Q: The target is the F-box protein CPR30 from Prunus yedoensis var. nudiflora: MPCDGYGFSEDSDSIVFLDGALSWLMSKESDDADKYMIVTLDLASEKCREFPIPVDRINIDISSLDWEVLGDYLCISVNCFGSRSEAWIMKEYGVTESWSLLYSIDLGPRYDSCKPLVFSKNGKMVLLKMECNDADRFFWV

The starting minibinder is: PPPVIKKKKLGEVPGVFFGSIQTDDPNYSAVNVEHFKENGEDKVEVYVKDGENVYEFTVDLDKAEEQVEKVSELSDDIKDQILELVELNKEFLQ

Predicted starting complex, target first:
């Protein structure tokens, strides 16, 4: 299937390699500039596939996105206007129904941004890196 | 000397530190910690909700056990929870 007609998102550093495939975020070139898709290229078959991001765009105005691997999972994390931050992981690679919300938090006025770094050894908590006054702060959720 | 403890109202602590608690009891207990550096030294800001009481204080990462032990406002169970989170932060930094 063609990947033509999609513009890259602003951040080309978002290209991820996992399970024999490359994946990245793309914005759809349409009247809706907020429309994002995840595109995968399976290197063995050379097939492209696309699926929507898991973030609910109706109630969320995204200010930044990050696309990365967290532990063994594909992860999308977003910071939103109005100080909300969310992250989602894909529990089963390539299975759209397997997206699971990792956290959805209100940063308040204190923090500028948030991103997940690593799972705890038992997998029950995730370490967050928060930016505050040009300094990094770290806490577990 | 014991850490300087600040008594707070719940709205004065960022909601992210207690936001995942699911309970019908408004007098629940919860703790969280936040690691940061100040002038190159590792510090931990501690947040505690113990029933109606909300506390905030700072400890040194490398002296947390002795400093937390000196906070008489906290129960032993709460002190243990704080130190467990501090240990997780130490594992990440190593």
């Amino acid at each position: 299937m063609p990947c033509d007609g999609y513009g890259f998102s602003e951040d080309s550093d978002s290209i991820v390699f996992l399970d024999g495939a490359l994946s990245w975020l793309m914005s759809k070139e349409s009247d809706d500039a907020d429309k994002y898709m995840i595109v995968t290229l399976d290197l063995a078959s050379e097939k492209c596939r696309e699926f929507p991001i898991p973030v609910d765009r109706i109630n969320i105005d995204i200010s930044s996105l990050d696309w990365e691997v967290l532990g063994d999972y594909l992860c999308i994390s977003v910071n939103c206007f109005g100080s909300r931050s969310e992250a989602w992981i894909m529990k089963e690679y390539g299975v759209t129904e397997s997206w699971s919300l990792l956290y959805s938090i209100d940063l308040g006025p204190r923090y500028d941004s948030c991103k997940p770094l690593v799972f705890s050894k038992n997998g029950k908590m995730v370490l967050l890196k928060m930016e505050c006054n040009d300094a990094d702060r770290f806490f577990w959720v | 000397p014991p850490p300087v403890i600040k008594k707070k109202k719940l709205g004065e602590v960022p909601g992210v530190f207690f936001g995942s608690i699911q309970t019908d009891d408004p007098n629940y207990s919860a703790v969280n910690v936040e690691h940061f550096k100040e002038n190159g030294e590792d510090k931990v800001e501690v947040y505690v909700k113990d029933g109606e009481n909300v506390y905030e204080f700072t400890v040194d990462l490398d002296k947390a056990e002795e400093q937390v032990e000196k906070v008489s406002e906290l129960s032993d169970d709460i002190k243990d929870q704080i130190l467990e989170l501090v240990e997780l932060n130490k594992e990440f930094l190593q």

A: All the structures and changes in binding discussed here are computed, not measured.

Q: Does the T58->E design show enhanced predicted affinity over the starting sequence?

A: Yes, enhanced. Position 58 lies in the binder's fourth strand, and neither threonine nor glutamate keeps a steady contact with the target, so the contacts don't explain the gain. This design becomes the template, the best so far, on which further changes are made.

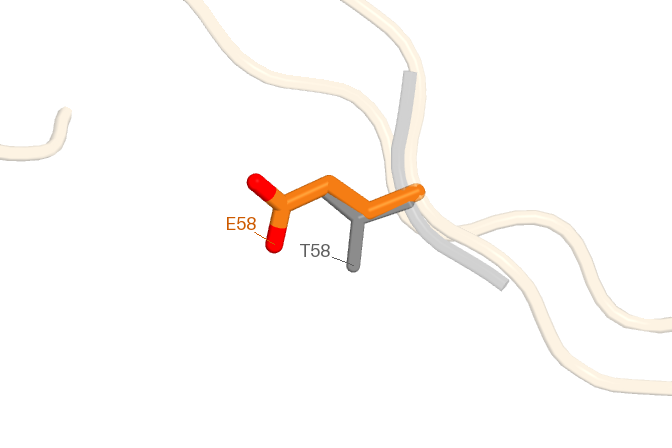
T58->E, with the old side chain gray and the new one orange; target residues, blue in these close-ups, are too distant to be drawn here. These views use one predicted model apiece and draw its polar contacts as dashes; the discussion ignores those that don't recur across predictions.

Q: Would a design with F36->L, L85->M and E91->Q be predicted to bind weaker than the template, or stronger?

A: Weaker, the prediction says. In the binder's second strand, L36 rests against target R137 as the phenylalanine did. In its second helix, M85 settles onto target W140, which the leucine only grazed, and position 91 still just brushes target K121. Binder K37 and N89 gain contacts with target F138 and W140, but binder Y47 loses its hydrogen bond to target R110, and binder E34 stops packing against target Y111. No single change can be blamed, and none is kept.

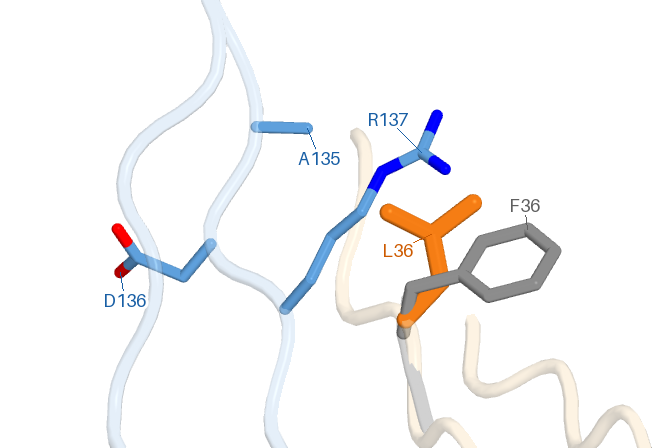
F36->L beside target A135, D136 and R137.

Q: What happens to binding if we go with E34->F?

A: Predicted binding gets much weaker. Binder E34, in the second strand, forms salt bridges with target R110 and R137 and a hydrogen bond with target Y111. Phenylalanine can make none of these, and the design has no reliable pose. Leaving the arginines without that acidic partner may be the cost in this template, so E34 stays.

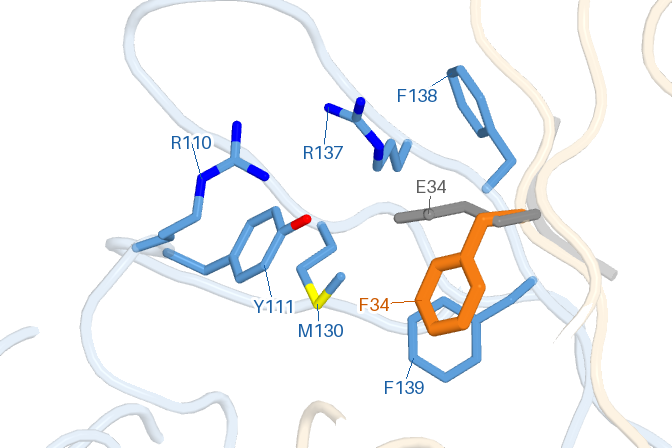
E34->F among target R110, Y111, M130, R137, F138 and F139.

Q: Tell me whether G15->P affects how the binder binds the target.

A: It seems to: predicted binding improves. The glycine, in a binder loop, has no lasting contact, whereas proline lies against target D106 and G108. Next door, binder V16 gains a backbone hydrogen bond with target D106 and packs against target Y111 and M130, although binder N32 loses its hydrogen bond to the backbone of target W140. Proline restricts the backbone and may hold the loop in a shape that fits. P15 joins the template.

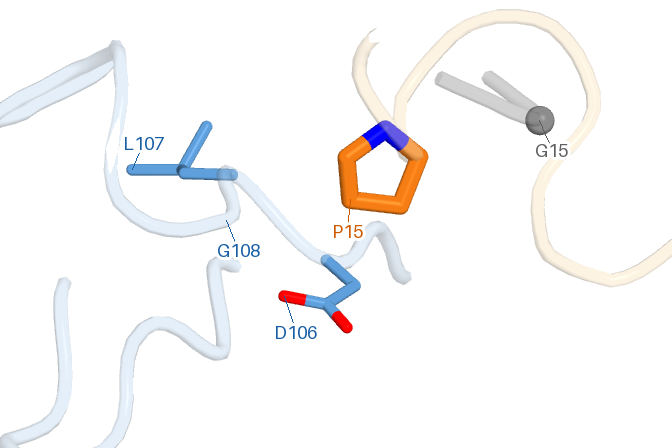
G15->P beside target D106, L107 and G108.

Q: Is the L88->V design expected to be a stronger binder?

A: No, it's predicted to be weaker. Both side chains touch target W140 from the binder's second helix. Binder N32 and E34 gain contacts with target W140 and F139, respectively, but P15 comes away from the target and V16 loses its backbone bond to target D106. Valine is shorter and less suited to a helix, which may alter how the binder sits. The template keeps L88.

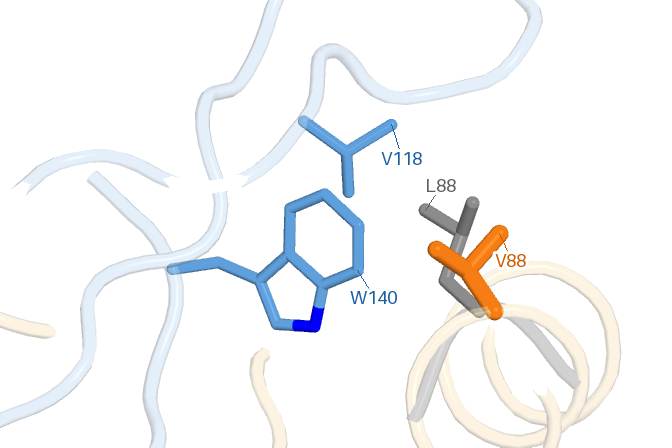
L88->V near target V118 and W140, with the old binder laid onto the new pose.

Q: Does H35->F show enhanced predicted affinity over the template?

A: Yes, the computed affinity is enhanced. Position 35, in the binder's second strand, pairs backbone to backbone with target F138. Phenylalanine keeps that hydrogen bonding and adds side-chain packing against target F138 and W140, while binder N89 gains a hydrogen bond to W140. These target aromatics probably suit a nonpolar ring better than the more polar histidine. F35 is carried forward.

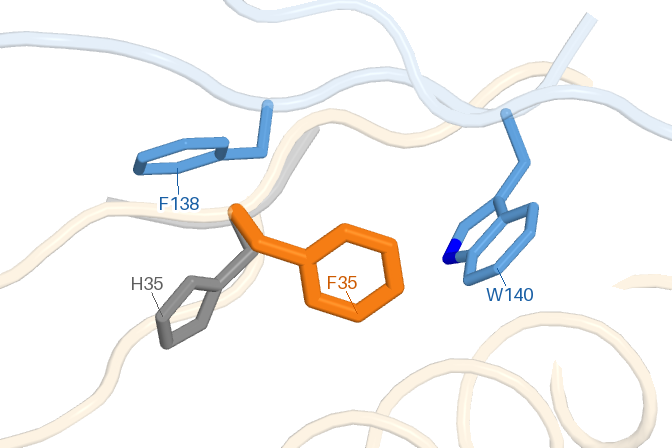
H35->F beside target F138 and W140.

Q: Would F36->L on its own be expected to bind weaker than the template, or stronger?

A: Much weaker, by prediction. Leucine still touches target R137, but the hydrogen bond from binder Y47 to target R110 disappears again, and binder N32 leaves target F139. A flat aromatic ring can lie along an arginine in a way leucine cannot, which may help seat this strand. F36 stays.

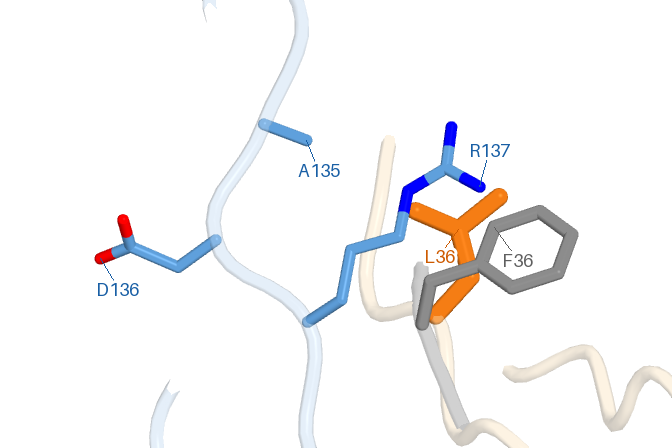
F36->L alongside target A135, D136 and R137.

Q: What happens if we go with L88->E?

A: Modelled binding drops sharply. In this template, binder L88 nestles against target S120, M125 and W140. With glutamate, no convincing pose emerges, probably because a charge is costly to bury on that largely nonpolar patch. The change is discarded.

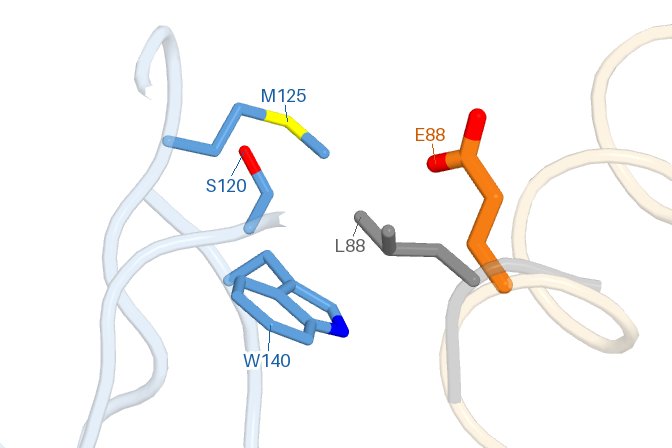
L88->E beside target S120, M125 and W140.

Q: Tell me whether F17->P affects binding.

A: It seems to: predicted binding weakens greatly. This binder loop residue meets target F139 either way, but binder V16 loses its backbone bond to target D106, and binder N89 its hydrogen bond to target W140. Proline removes a large aromatic surface and a backbone NH, and may bend the loop unfavorably here. F17 remains.

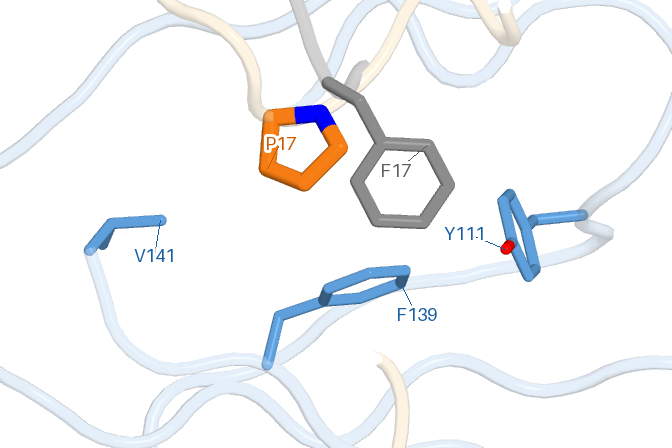
F17->P near target Y111, F139 and V141.

Q: With F35 now in the template, is L88->V predicted to be a stronger binder?

A: No, it's again modelled as weaker. The binder adopts a different pose, with valine against target F138 instead of the S120, M125 and W140 that leucine covers. That fits the idea that valine is too short to hold the helix on this patch. L88 is retained.

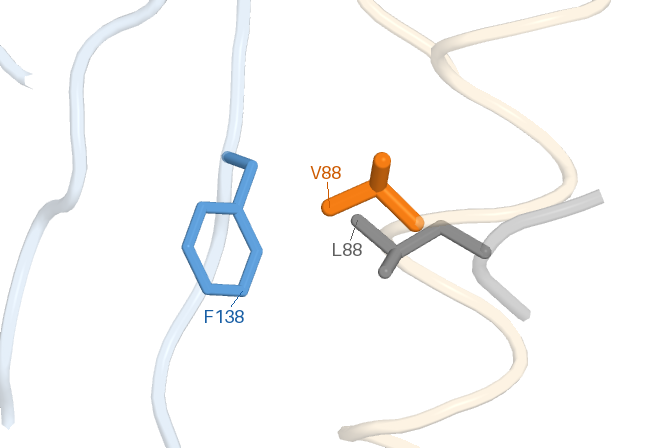
L88->V near target F138, with the old binder laid onto the new pose.

Q: Does a design with V16->L, E34->F and N89->H show enhanced computed affinity over the template?

A: Yes, enhanced in the prediction. In the binder's loop, L16 gives up the valine's packing on target I105, Y111, M130 and F139 and its backbone bond to target D106. Binder P15 also leaves D106, while binder F17 now reaches target I105. In the second helix, H89 keeps the hydrogen bond to target W140 and adds packing against target L127.

Binder F34 loses the glutamate's polar bonds but lies against target M130, R137 and F139, and binder E45, in the third strand, takes over the salt bridges to target R110 and R137. That handover may be why F34 is tolerated now, though it did badly alone in an earlier template. No one change can be credited, and all three enter the template.

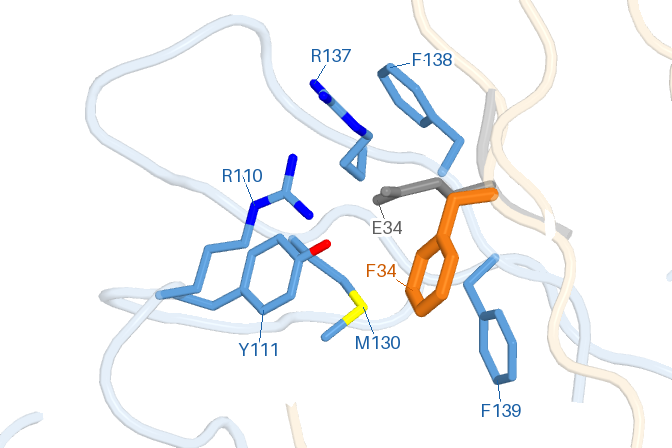
E34->F surrounded by target R110, Y111, M130, R137, F138 and F139.

Q: Would F92->D be predicted to bind weaker than the template, or stronger?

A: Far weaker, according to the prediction. Near the end of the binder's second helix, F92 covers target V118, L127 and W140. Aspartate, small and charged, holds no steady contact. The pose shifts, and binder P15, F17 and F34 lose contact with target G108, I105 and M130, respectively. The ring appears to be a hydrophobic anchor, and it stays.

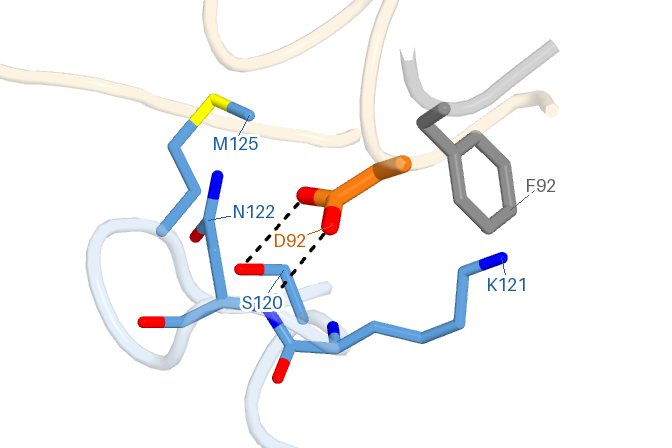
F92->D near target S120, K121, N122 and M125, with the old binder laid onto the new pose.

Q: What happens if we go with F18->V?

A: Nothing really; predicted binding is roughly unchanged. Binder F18, in the loop, leans on target V141, and valine has no persistent contact, so that interaction seems to contribute little. With no gain, the template keeps F18.

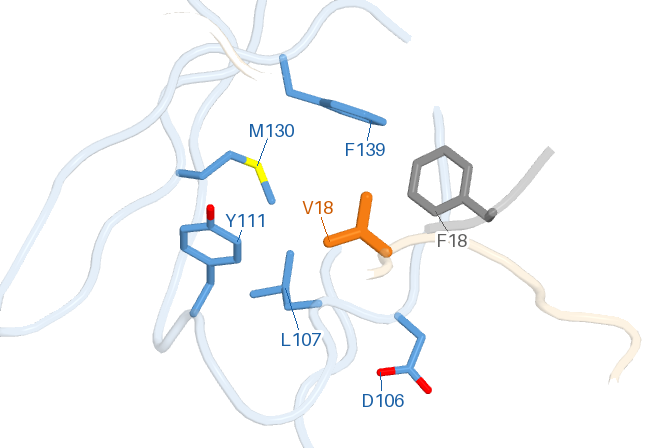
F18->V with target D106, L107, Y111, M130 and F139, the old binder laid onto the new pose.

Q: Tell me whether F36->Y affects binding.

A: It doesn't appear to in the prediction. Tyrosine stays against target R137 but loses the phenylalanine's contact with target A135, while binder P15 and F34 pick up target D106 and Y111. Set beside the leucine result, this suggests that the aromatic ring is what matters. F36 is kept.

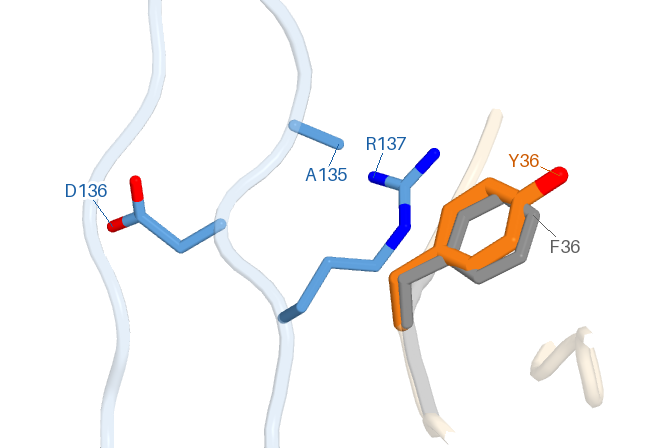
F36->Y beside target A135, D136 and R137.

Q: Is the K37->R design modelled as a stronger binder?

A: No, it's expected to bind about as well. Both positive side chains, in the binder's second strand, only skim target A135. Binder P15 and F34 slip away from target G108 and M130 at no evident cost. The template is unchanged.

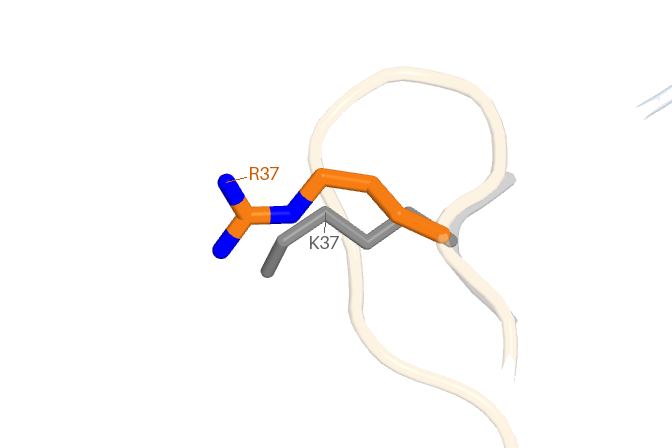
K37->R, with no target residue close enough to be drawn.

Q: Does L88->I show enhanced modelled affinity over the template?

A: No, the predicted affinity is comparable. Isoleucine keeps the contact with target W140 but not M125, and binder P15 and F17 lose target G108 and I105. Isoleucine branches near the backbone like valine but is as large as leucine, so nonpolar bulk seems to count more than branching. L88 stays.

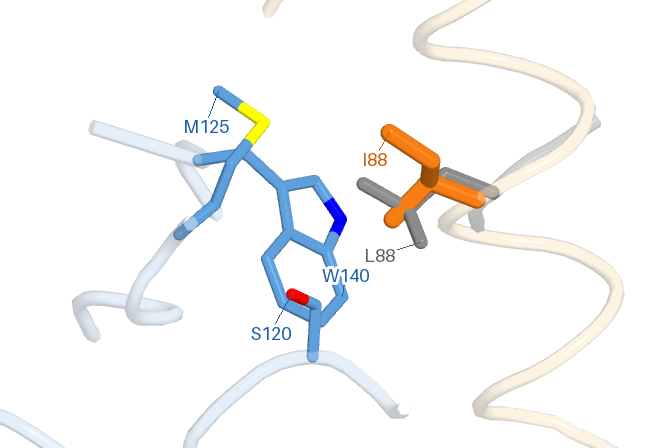
L88->I beside target S120, M125 and W140.

Q: Which design is best overall?

A: The one carrying G15->P, V16->L, E34->F, H35->F, T58->E and N89->H. It has a confidently modelled interface and is predicted to bind far better than the start.

Its sequence is: PPPVIKKKKLGEVPPLFFGSIQTDDPNYSAVNVFFFKENGEDKVEVYVKDGENVYEFEVDLDKAEEQVEKVSELSDDIKDQILELVELHKEFLQ

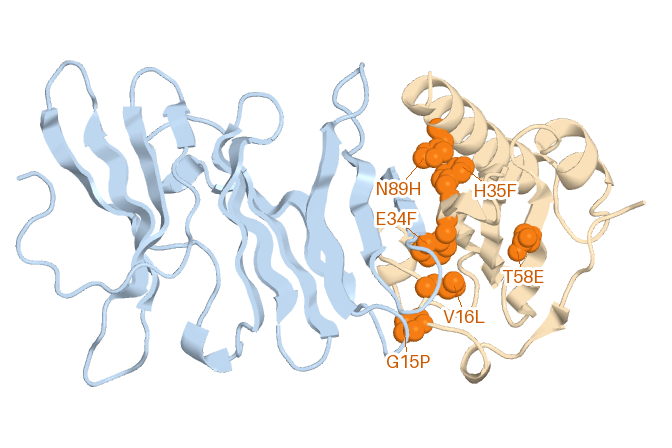
The final complex, with the target pale blue, the binder pale orange and the side chains that differ from the start as orange spheres.

Q: What does this target want from a binder?

A: The predictions favor a strand that pairs with the backbone of target F138, flanked by nonpolar packing. On that strand, they favor phenylalanine at binder position 35, against target F138 and W140, and phenylalanine or tyrosine at 36, against target R137. Target R110 and R137 seem to need an acidic partner, either binder E34 or, in the best design, E45, with binder Y47 hydrogen bonding to R110.

In the binder's second helix, they favor leucine or isoleucine at 88 and phenylalanine at 92, together covering target W140, V118 and L127. Binder position 89 hydrogen bonds to W140 as either asparagine or histidine. In the loop, they favor proline at 15, near target G108, and phenylalanine at 17, on target F139. Binder positions 18 and 37 tolerate the changes tried.

The predictions disfavor acidic residues at binder positions 88 and 92, valine at 88, leucine at 36, proline at 17, and removing E34 when nothing else pairs with the target's arginines.